# Editing a minibinder against a glyoxalase-family protein

The target is a glyoxalase/fosfomycin resistance/dioxygenase domain-containing protein from an Actinomycetota bacterium.

Target sequence: MFKKLIPNLMVEDVNYTVDYYENILGCFELIATDPREGKFDWAMMRSEEADIMFQSRESLCGVIPDFKNKKIGATLVIYIEVDNVEELYNLIKNKVDIIKELNTTSYGMKEFLVRDCNGYILVFAQ

Starting binder: NLEEKLREFRKRKQPLFRDLYEENRKAFRVFIKADRKSIKEGISLEEAVDEVLEEYKDQLTKEEVELVLKYLEKFLELEKFLQ

The predicted pose of the binder on its target:
Amino acid sequence: MFKKLIPNLMVEDVNYTVDYYENILGCFELIATDPREGKFDWAMMRSEEADIMFQSRESLCGVIPDFKNKKIGATLVIYIEVDNVEELYNLIKNKVDIIKELNTTSYGMKEFLVRDCNGYILVFAQ
Amino acid sequence: NLEEKLREFRKRKQPLFRDLYEENRKAFRVFIKADRKSIKEGISLEEAVDEVLEEYKDQLTKEEVELVLKYLEKFLELEKFLQ
């Protein structure tokens, strides 16, 4: 039986990605890194029940060589359900690359879309 | 129009955050804390920076304080762009 699903995103700079998610977005906390100090190869971050991992191209390619020349920011989208999407939007809208402004979808979800510092698309929805 | 101005503002602002991060990670984190404080409390960015710098005075070098103030000035110049 499956227990937990945690995406592991390839990034160029794990340290900056951690600071972006922790400080620019503001809701993720750093849980673990490897190594514990200096230039990180890998990090795990958490926001309540939502976990995400980041791994450098160099480190990930050491395990999965197929990633060596893959473009970061691939064909997936990360949906993040949040408590107050309007408040989050107002806090971060001037610090991030907004793909689509805060809007209400045809099925009543309130959301906005951000391209993160690596080119991954994040949807924040309520 | 206003939407085009906001888009240009964000485009000019985003590199400044990365530039500050590359200069000094602690100054970056302190500046972001001030920006969030300004938005949450409805106070000016100048007031928020002053309050956060006072809060963190024992943790910041003179050089780090000067970087936060340098970037405050850069951000205030961008805000005039919206006017």
């Amino acid at each position: 039986m499956f227990k937990k699903l945690i995406p592991n995103l390839m990034v160029e700079d794990v340290n900056y990605t951690v600071d972006y998610y922790e400080n620019i977005l503001g809701c993720f906390e750093l849980i673990a890194t490897d190594p514990r100090e200096g230039k990180f190869d890998w990090a795990m971050m958490r926001s309540e029940e939502a976990d995400i991992m980041f791994q450098s191209r160099e480190s990930l390619c050491g395990v999965i060589p197929d990633f060596k020349n893959k473009k970061i920011g691939a064909t997936l989208v990360i949906y993040i359900e949040v408590d107050n999407v309007e408040e989050l939007y107002n806090l971060i809208k001037n610090k991030v690359d907004i793909i689509k402004e805060l809007n209400t979808t045809s099925y009543g979800m309130k959301e906005f879309l951000v391209r993160d510092c690596n080119g991954y698309i994040l949807v924040f929805a309520q | 129009n206003l939407e085009e101005k906001l888009r240009e503002f964000r485009k000019r602002k985003q590199p400044l955050f990365r530039d500050l991060y590359e200069e000094n990670r602690k100054a970056f984190r302190v500046f972001i804390k001030a920006d969030r404080k300004s938005i949450k409390e409805g106070i000016s960015l100048e007031e928020a920076v002053d309050e956060v710098l006072e809060e963190y005075k024992d943790q910041l070098t003179k050089e780090e304080v000067e970087l936060v103030l340098k970037y405050l000035e850069k951000f205030l110049e961008l805000e005039k762009f919206l006017q």

All structures and binding outcomes here are computed, and none has been checked by experiment.

## Trial 1: asparagine in place of Phe17

The parent, the best design so far, is initially the starting binder. How does it take this edit in helix 1?

Prediction: The variant is predicted to bind much more weakly. The binder's Phe17 rests against target Ile24 and Lys95, while the variant finds no reliable pose. This parent may depend on nonpolar contact that a small amide cannot supply.

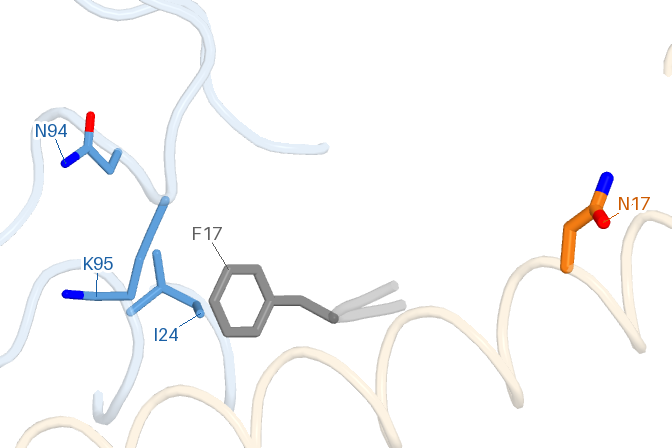
Asparagine in place of Phe17, overlaid on the parent's pose near target Ile24, Asn94 and Lys95, with the old side chain gray, the new orange and the target blue. The close-ups each come from a single predicted structure, whose polar contacts are dashed; the description keeps to bonds found in a majority of the models.

## Trial 2: glutamate in place of Lys13, leucine in place of Ile32 and Arg36

What follows from editing helices 1 and 2 together?

Prediction: The combination is predicted to be strongly deleterious. In the parent, Lys13 grazes target Asn94, Ile32 lies against target Asn23 and Ile24, and Arg36 sits near target Lys95, another positive charge. The variant's placement is uncertain, and no single edit can be blamed.

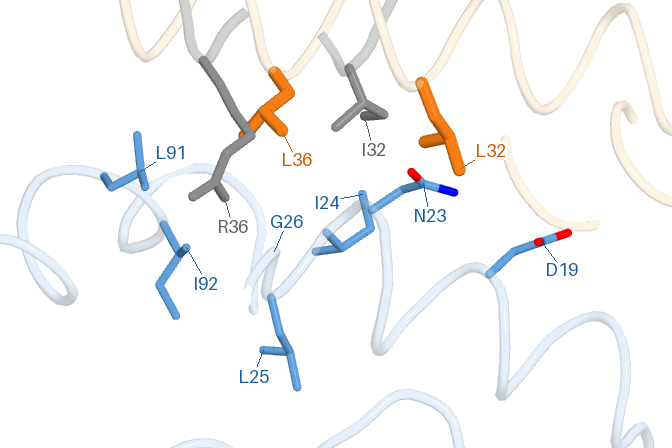
Leucine in place of Ile32 and Arg36, near target Asn23, Ile24 and Leu91.

## Trial 3: lysine in place of Gln59

Does an added charge on helix 3 matter?

Prediction: The edit is predicted to be neutral, and the parent stays. Neither side chain keeps a lasting contact with the target, which probably explains the indifference.

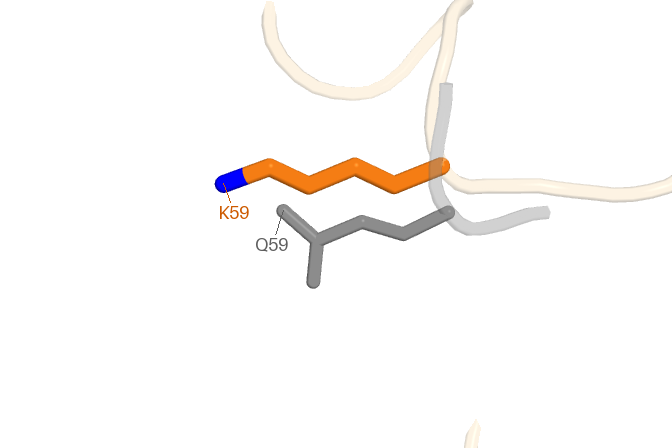
Lysine in place of Gln59, with no target residue close enough to show.

## Trial 4: asparagine in place of Asp35

What happens when this helix 2 acid becomes an amide?

Prediction: Binding is predicted to be far weaker. The binder's Asp35 forms a salt bridge with target Lys95, and the variant has no dependable pose. Asparagine is similar in size but uncharged, suggesting that the charge pair helps anchor the binder.

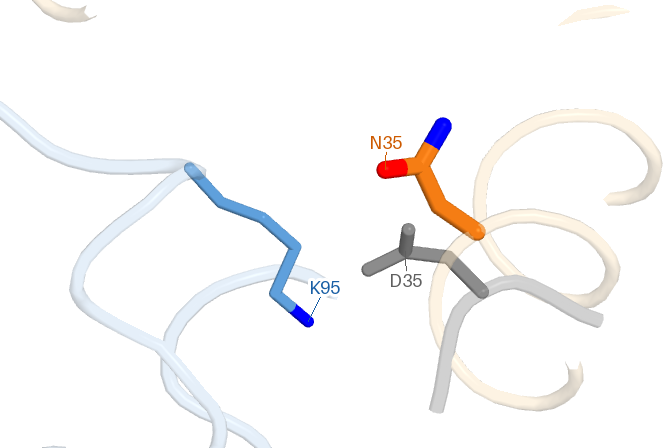
Asparagine in place of Asp35, beside target Lys95.

## Trial 5: methionine in place of Phe17

How does a flexible, nonpolar side chain fare here?

Prediction: Predicted binding is about the same, so Phe17 stays. Methionine keeps the contact with target Lys95 but not Ile24. The binder's Arg36 gains a hydrogen bond to target Ile24's backbone, while its Arg10 loses packing on target Lys93 and a hydrogen bond to target Asn94. An aromatic ring appears dispensable.

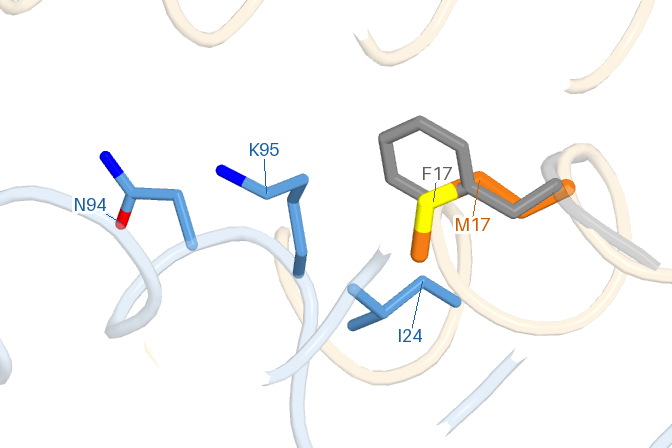
Methionine in place of Phe17, near target Ile24, Asn94 and Lys95.

## Trial 6: lysine in place of Arg36

Does exchanging one basic residue for another in helix 2 make a difference?

Prediction: This variant is predicted to bind much more tightly and becomes the parent. Arg36 crowds the positive charge of target Lys95, whereas Lys36 just brushes target Leu91, so repulsion is plausibly relieved.

Helix 1 contacts shift too. The binder's Lys11 meets target Asp97, though it also nears the like-charged Arg115, and its Lys13 hydrogen-bonds to target Asn94's backbone. Its Gln14 loses a hydrogen bond to target Val96's backbone and packing on Asp97.

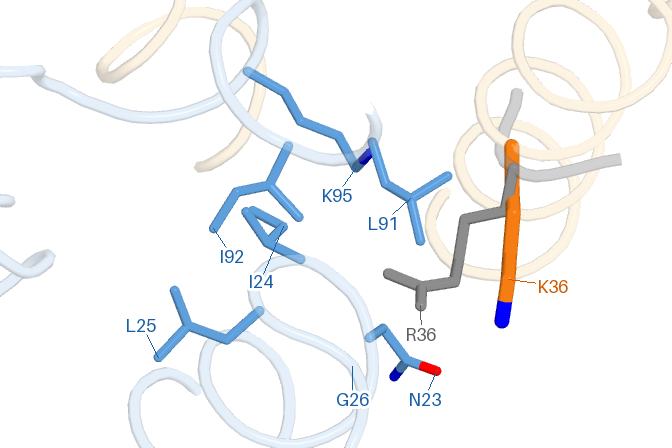
Lysine in place of Arg36, near target Ile24, Leu91 and Lys95.

## Trial 7: tyrosine in place of Asp35

What does an aromatic ring do at this position?

Prediction: The edit is predicted to be highly deleterious. The parent's Asp35 both touches target Lys95 and pairs with its charge; with tyrosine, no convincing complex emerges. A second uncharged replacement thus points to the salt bridge, although bulk may also interfere.

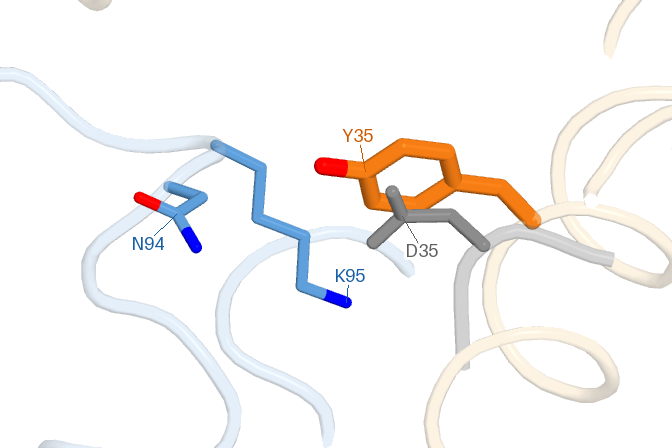
Tyrosine in place of Asp35, near target Asn94 and Lys95.

## Trial 8: isoleucine in place of Gln14 and Phe81

How do these edits in helices 1 and 4 compare with the parent?

Prediction: The pair is predicted to be beneficial, and both edits are kept. Gln14 touches target Val96 and hydrogen-bonds to target Lys95's backbone; Ile14 gives up that bond and nestles against Val96 and Asp97. Position 81 has no stable target contact either way. A branched hydrocarbon may suit this loop, but neither edit is tested alone.

Elsewhere, the binder's Phe9 and Phe28 gain packing on target Asn94 and Asn23, respectively, and its Arg25 forms a salt bridge with target Asp19. The recent contacts of binder Lys11 and Lys13 fade.

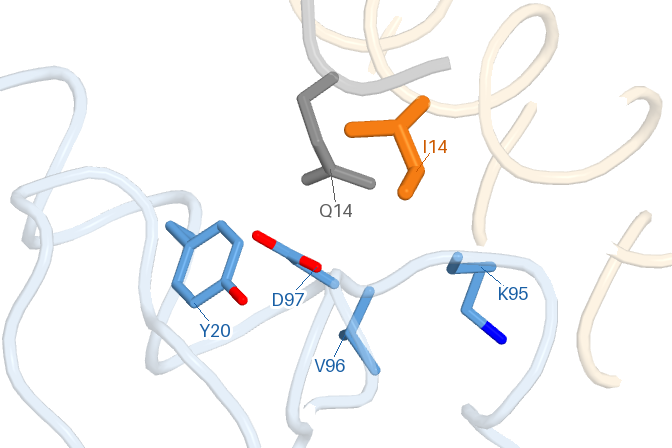
Isoleucine in place of Gln14, near target Lys95, Val96 and Asp97.

## Trial 9: tryptophan in place of Arg18 and Ile32, methionine in place of Phe28

What comes of these three edits across helices 1 and 2?

Prediction: The design is predicted to bind far more weakly. The parent's Arg18 pairs with target Asp13 and leans on Tyr16, while its Phe28 and Ile32 cover target Asn23 and Ile24. The variant cannot be positioned with confidence. Lost charge, added bulk or altered packing could each contribute.

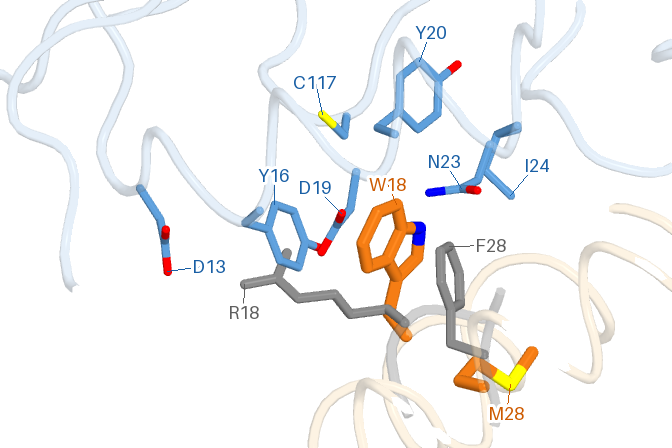
Tryptophan in place of Arg18 and methionine in place of Phe28, near target Asp13, Tyr16, Asn23 and Ile24.

## Trial 10: methionine in place of Lys13

What is the effect of removing this helix 1 charge?

Prediction: The edit is predicted to be neutral and is not kept. Both side chains only skim target Asn94. The binder also loses Arg10's hydrogen bond to target Asn94 and Arg25's salt bridge with target Asp19, so neither seems essential.

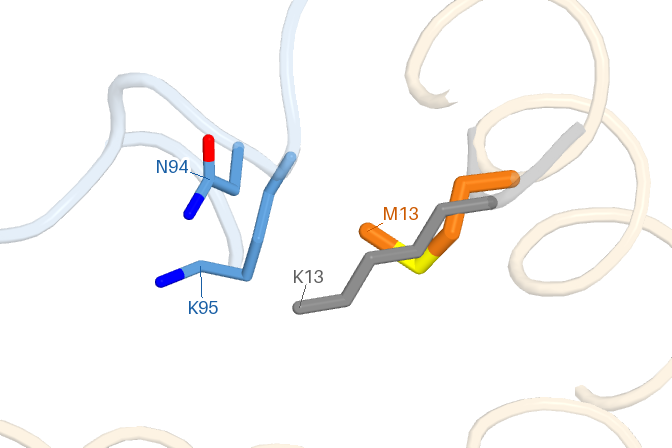
Methionine in place of Lys13, near target Asn94 and Lys95.

## Trial 11: tyrosine in place of Arg25, aspartate in place of Lys36

How does helix 2 respond to this pair?

Prediction: Much weaker binding is predicted. Tyr25 replaces arginine's salt bridge to target Asp19 with a hydrogen bond and packing. Asp36 sits more fully against target Leu91 than lysine does and forms a salt bridge with target Lys95. The binder's Tyr21 trades its hydrogen bond to target Tyr16's backbone for one to Asp19. These reasonable-looking contacts do not explain the drop.

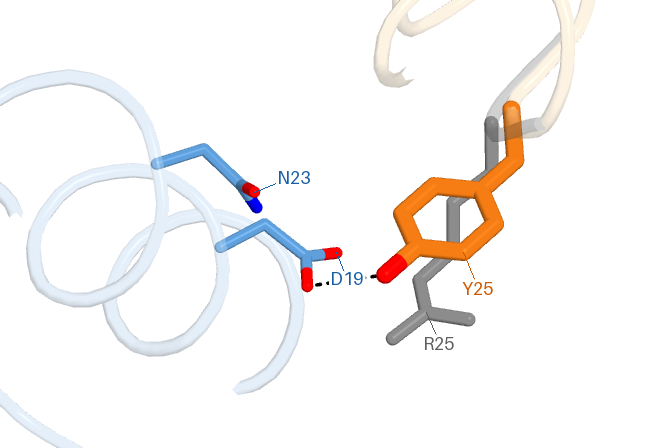
Tyrosine in place of Arg25, near target Asp19 and Asn23.

## Trial 12: glutamate in place of Arg18 and Arg25, glutamine in place of Arg29

What happens when three arginines change at once?

Prediction: Together the edits are predicted to be severely deleterious. The parent's Arg18 and Arg25 pair with target Asp13 and Asp19, respectively, and its Arg29 lightly touches target Asp19, Glu22 and Asn23. No trustworthy pose remains. Acids facing this acidic patch would plausibly be repelled, though the individual effects are unresolved.

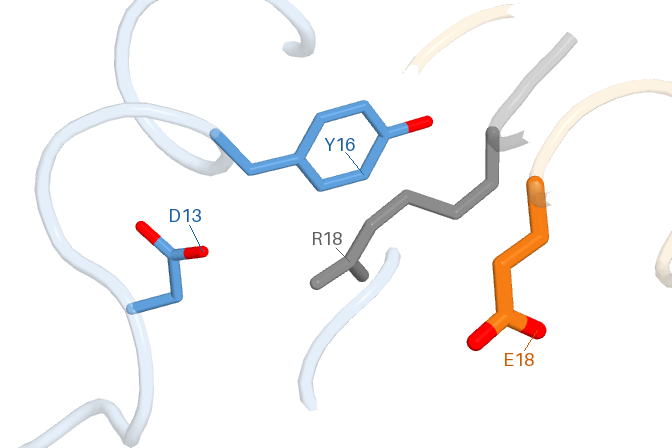
Glutamate in place of Arg18, overlaid on the parent's pose near target Asp13 and Tyr16.

## Trial 13: leucine in place of Lys40

How does a hydrophobic residue do late in helix 2?

Prediction: No real change in binding is predicted, and Lys40 stays. Both side chains lie against target Leu91, so lysine's hydrocarbon stem may already provide what this spot needs.

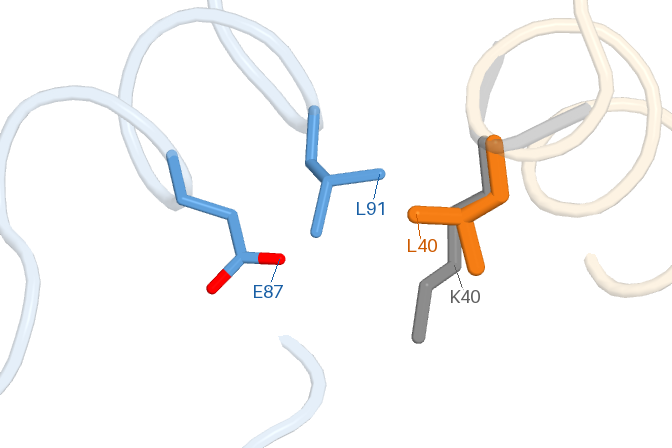
Leucine in place of Lys40, near target Glu87 and Leu91.

## Trial 14: alanine in place of Arg10, arginine in place of Asp35, methionine in place of Lys36

Where does this set leave the binder?

Prediction: It is predicted to bind much more weakly, with no settled pose. The parent's Arg10 hydrogen-bonds to target Asn94 and the Lys93 backbone and forms a salt bridge with target Glu101; alanine's methyl can do none of this. Binder Arg35 would face target Lys95 with a like charge, while the replaced Lys36 has only a glancing contact with target Leu91. The first two edits are likely culprits, but neither is isolated.

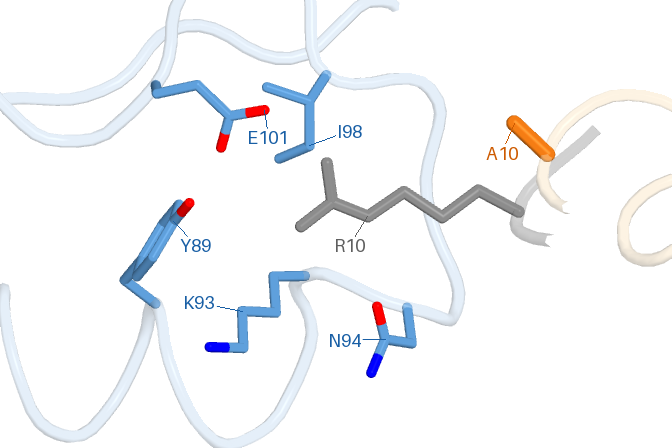
Alanine in place of Arg10, overlaid on the parent's pose near target Lys93, Asn94, Ile98 and Glu101.

## Trial 15: lysine in place of Phe17, glutamate in place of Asp35, valine in place of Ile39

How do one new charge and two conservative edits combine?

Prediction: The trio is predicted to be strongly deleterious and yields no credible pose. The parent's Phe17 and Asp35 both meet target Lys95, and its Ile39 touches target Leu91. Lys17 might repel Lys95, the longer glutamate might misalign the salt bridge, or valine might fall short of Leu91.

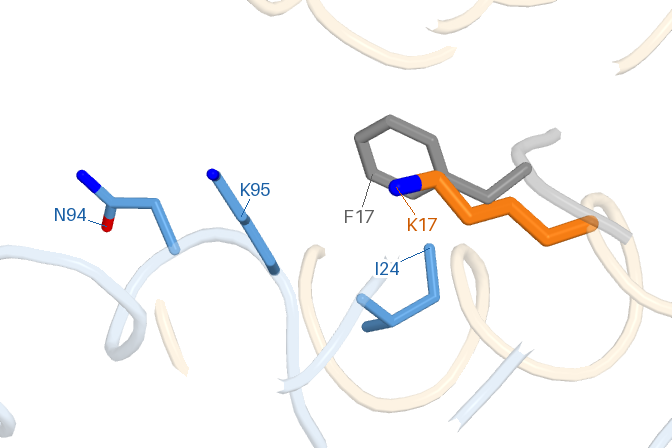
Lysine in place of Phe17, near target Ile24, Asn94 and Lys95.

## Trial 16: glutamate in place of Arg12, methionine in place of Lys13, asparagine in place of Ile32

What do two helix 1 edits and one in helix 2 produce?

Prediction: This design is predicted to bind more tightly, and all three edits carry forward. Position 12 makes no sustained target contact, and position 13 still grazes target Asn94. Unlike isoleucine, Asn32 does not pack against target Ile24, but it retains Asn23 and hydrogen-bonds to target Lys95. The binder's Phe28 gains contact with target Asp19, and its Arg10 loses the hydrogen bond to Asn94.

Met13 alone is predicted to be neutral, so a new polar partner for Lys95 is an appealing explanation, although Glu12 or the combination could be responsible.

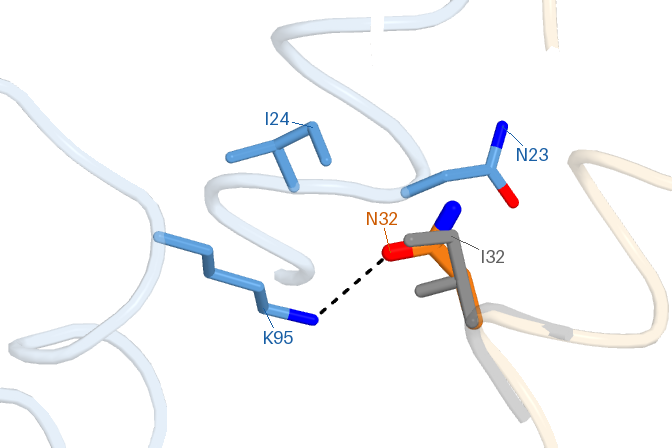
Asparagine in place of Ile32, near target Asn23, Ile24 and Lys95.

## Trial 17: asparagine in place of Phe17

How does the edit from trial 1 fare in the current parent?

Prediction: This time it is predicted to be neutral, and Phe17 stays. Asparagine scarcely reaches target Ile24 and Lys95, which phenylalanine covers. However, binder Met13 now rests on target Lys95, and binder Tyr21 and Arg25 gain a hydrogen bond and packing, respectively, with target Asp19. Binder Asn32 loses its packing on target Asn23. The accumulated edits seem to make the interface less reliant on position 17.

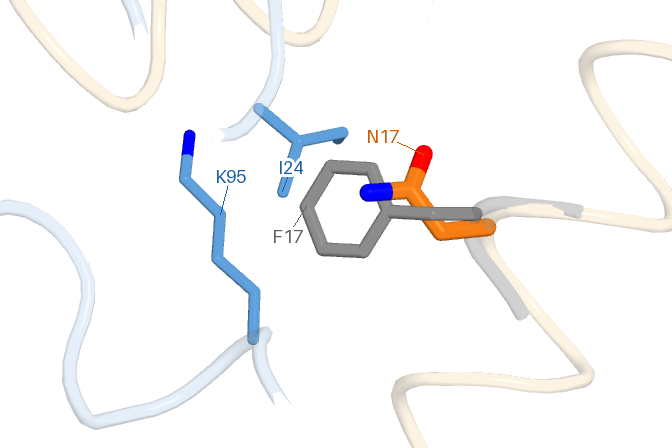
Asparagine in place of Phe17, near target Ile24 and Lys95.

## Trial 18: tyrosine in place of Phe9, glutamine in place of Arg18

What results from these two helix 1 edits?

Prediction: The variant is predicted to bind far more weakly. Tyr9 lies against target Asn94 just as phenylalanine does, but Gln18 only brushes target Tyr16, where arginine packs. Losing arginine's reach and its charge near target Asp13 may be the cause, though tyrosine's added hydroxyl cannot be excluded.

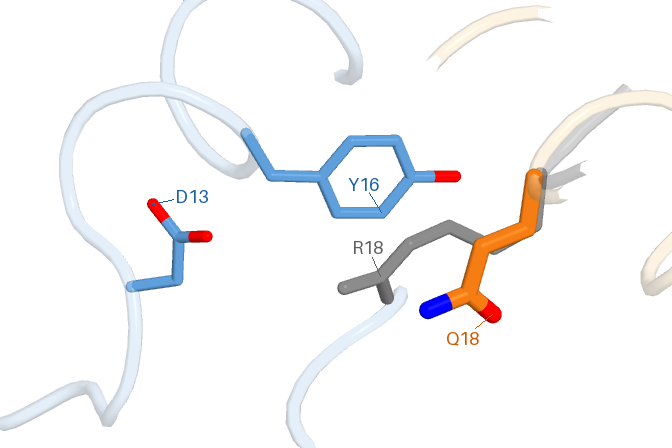
Glutamine in place of Arg18, near target Asp13 and Tyr16.

## The resulting design

The best design overall comes from trial 16: NLEEKLREFRKEMIPLFRDLYEENRKAFRVFNKADKKSIKEGISLEEAVDEVLEEYKDQLTKEEVELVLKYLEKFLELEKILQ

It carries Glu12, Met13, Ile14, Asn32, Lys36 and Ile81. Its interface is confidently modelled, and it is predicted to bind much more tightly than the starting binder.

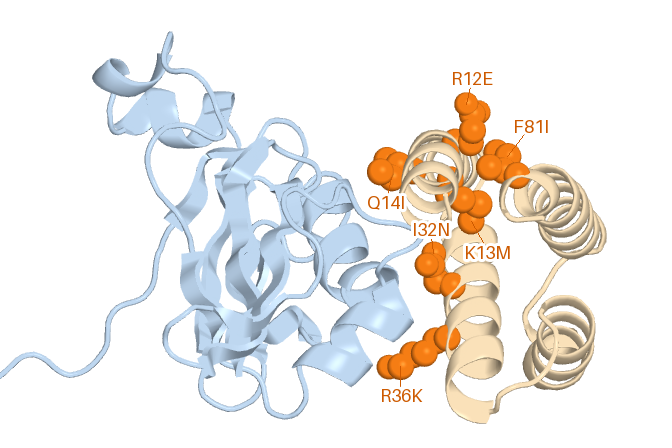
The final complex, with the target pale blue, the binder pale orange and side chains that differ from the start as orange spheres.

## What this target wants from a binder

The predictions favor surrounding target Lys95 with compatible partners from the binder: aspartate at 35, the best-supported requirement, and possibly a small hydrogen-bonding amide at 32. Lysine is preferred to arginine at 36. Phenylalanine at 17 covers target Ile24 and Lys95, although its importance depends on the rest of the binder.

Along the target loop from Lys93 to Glu101, the favored design uses Arg10 for a backbone hydrogen bond and a salt bridge, with Phe9 and Ile14 providing packing. On the patch from target Asp13 to Ile24, it uses the binder's aromatic Tyr21 and Phe28 and basic Arg18 and Arg29. Binder Ile39 and either lysine or leucine at 40 supply hydrocarbon against target Leu91. Most of these assignments rest on modelled contacts and combined edits.

The predictions argue against removing the acid at 35, crowding target Lys95 with positive charge, or facing target Asp13 and Asp19 with acids. Replacing Arg18 also looks risky, since every variant that does so is predicted to bind much more weakly, though always alongside other edits.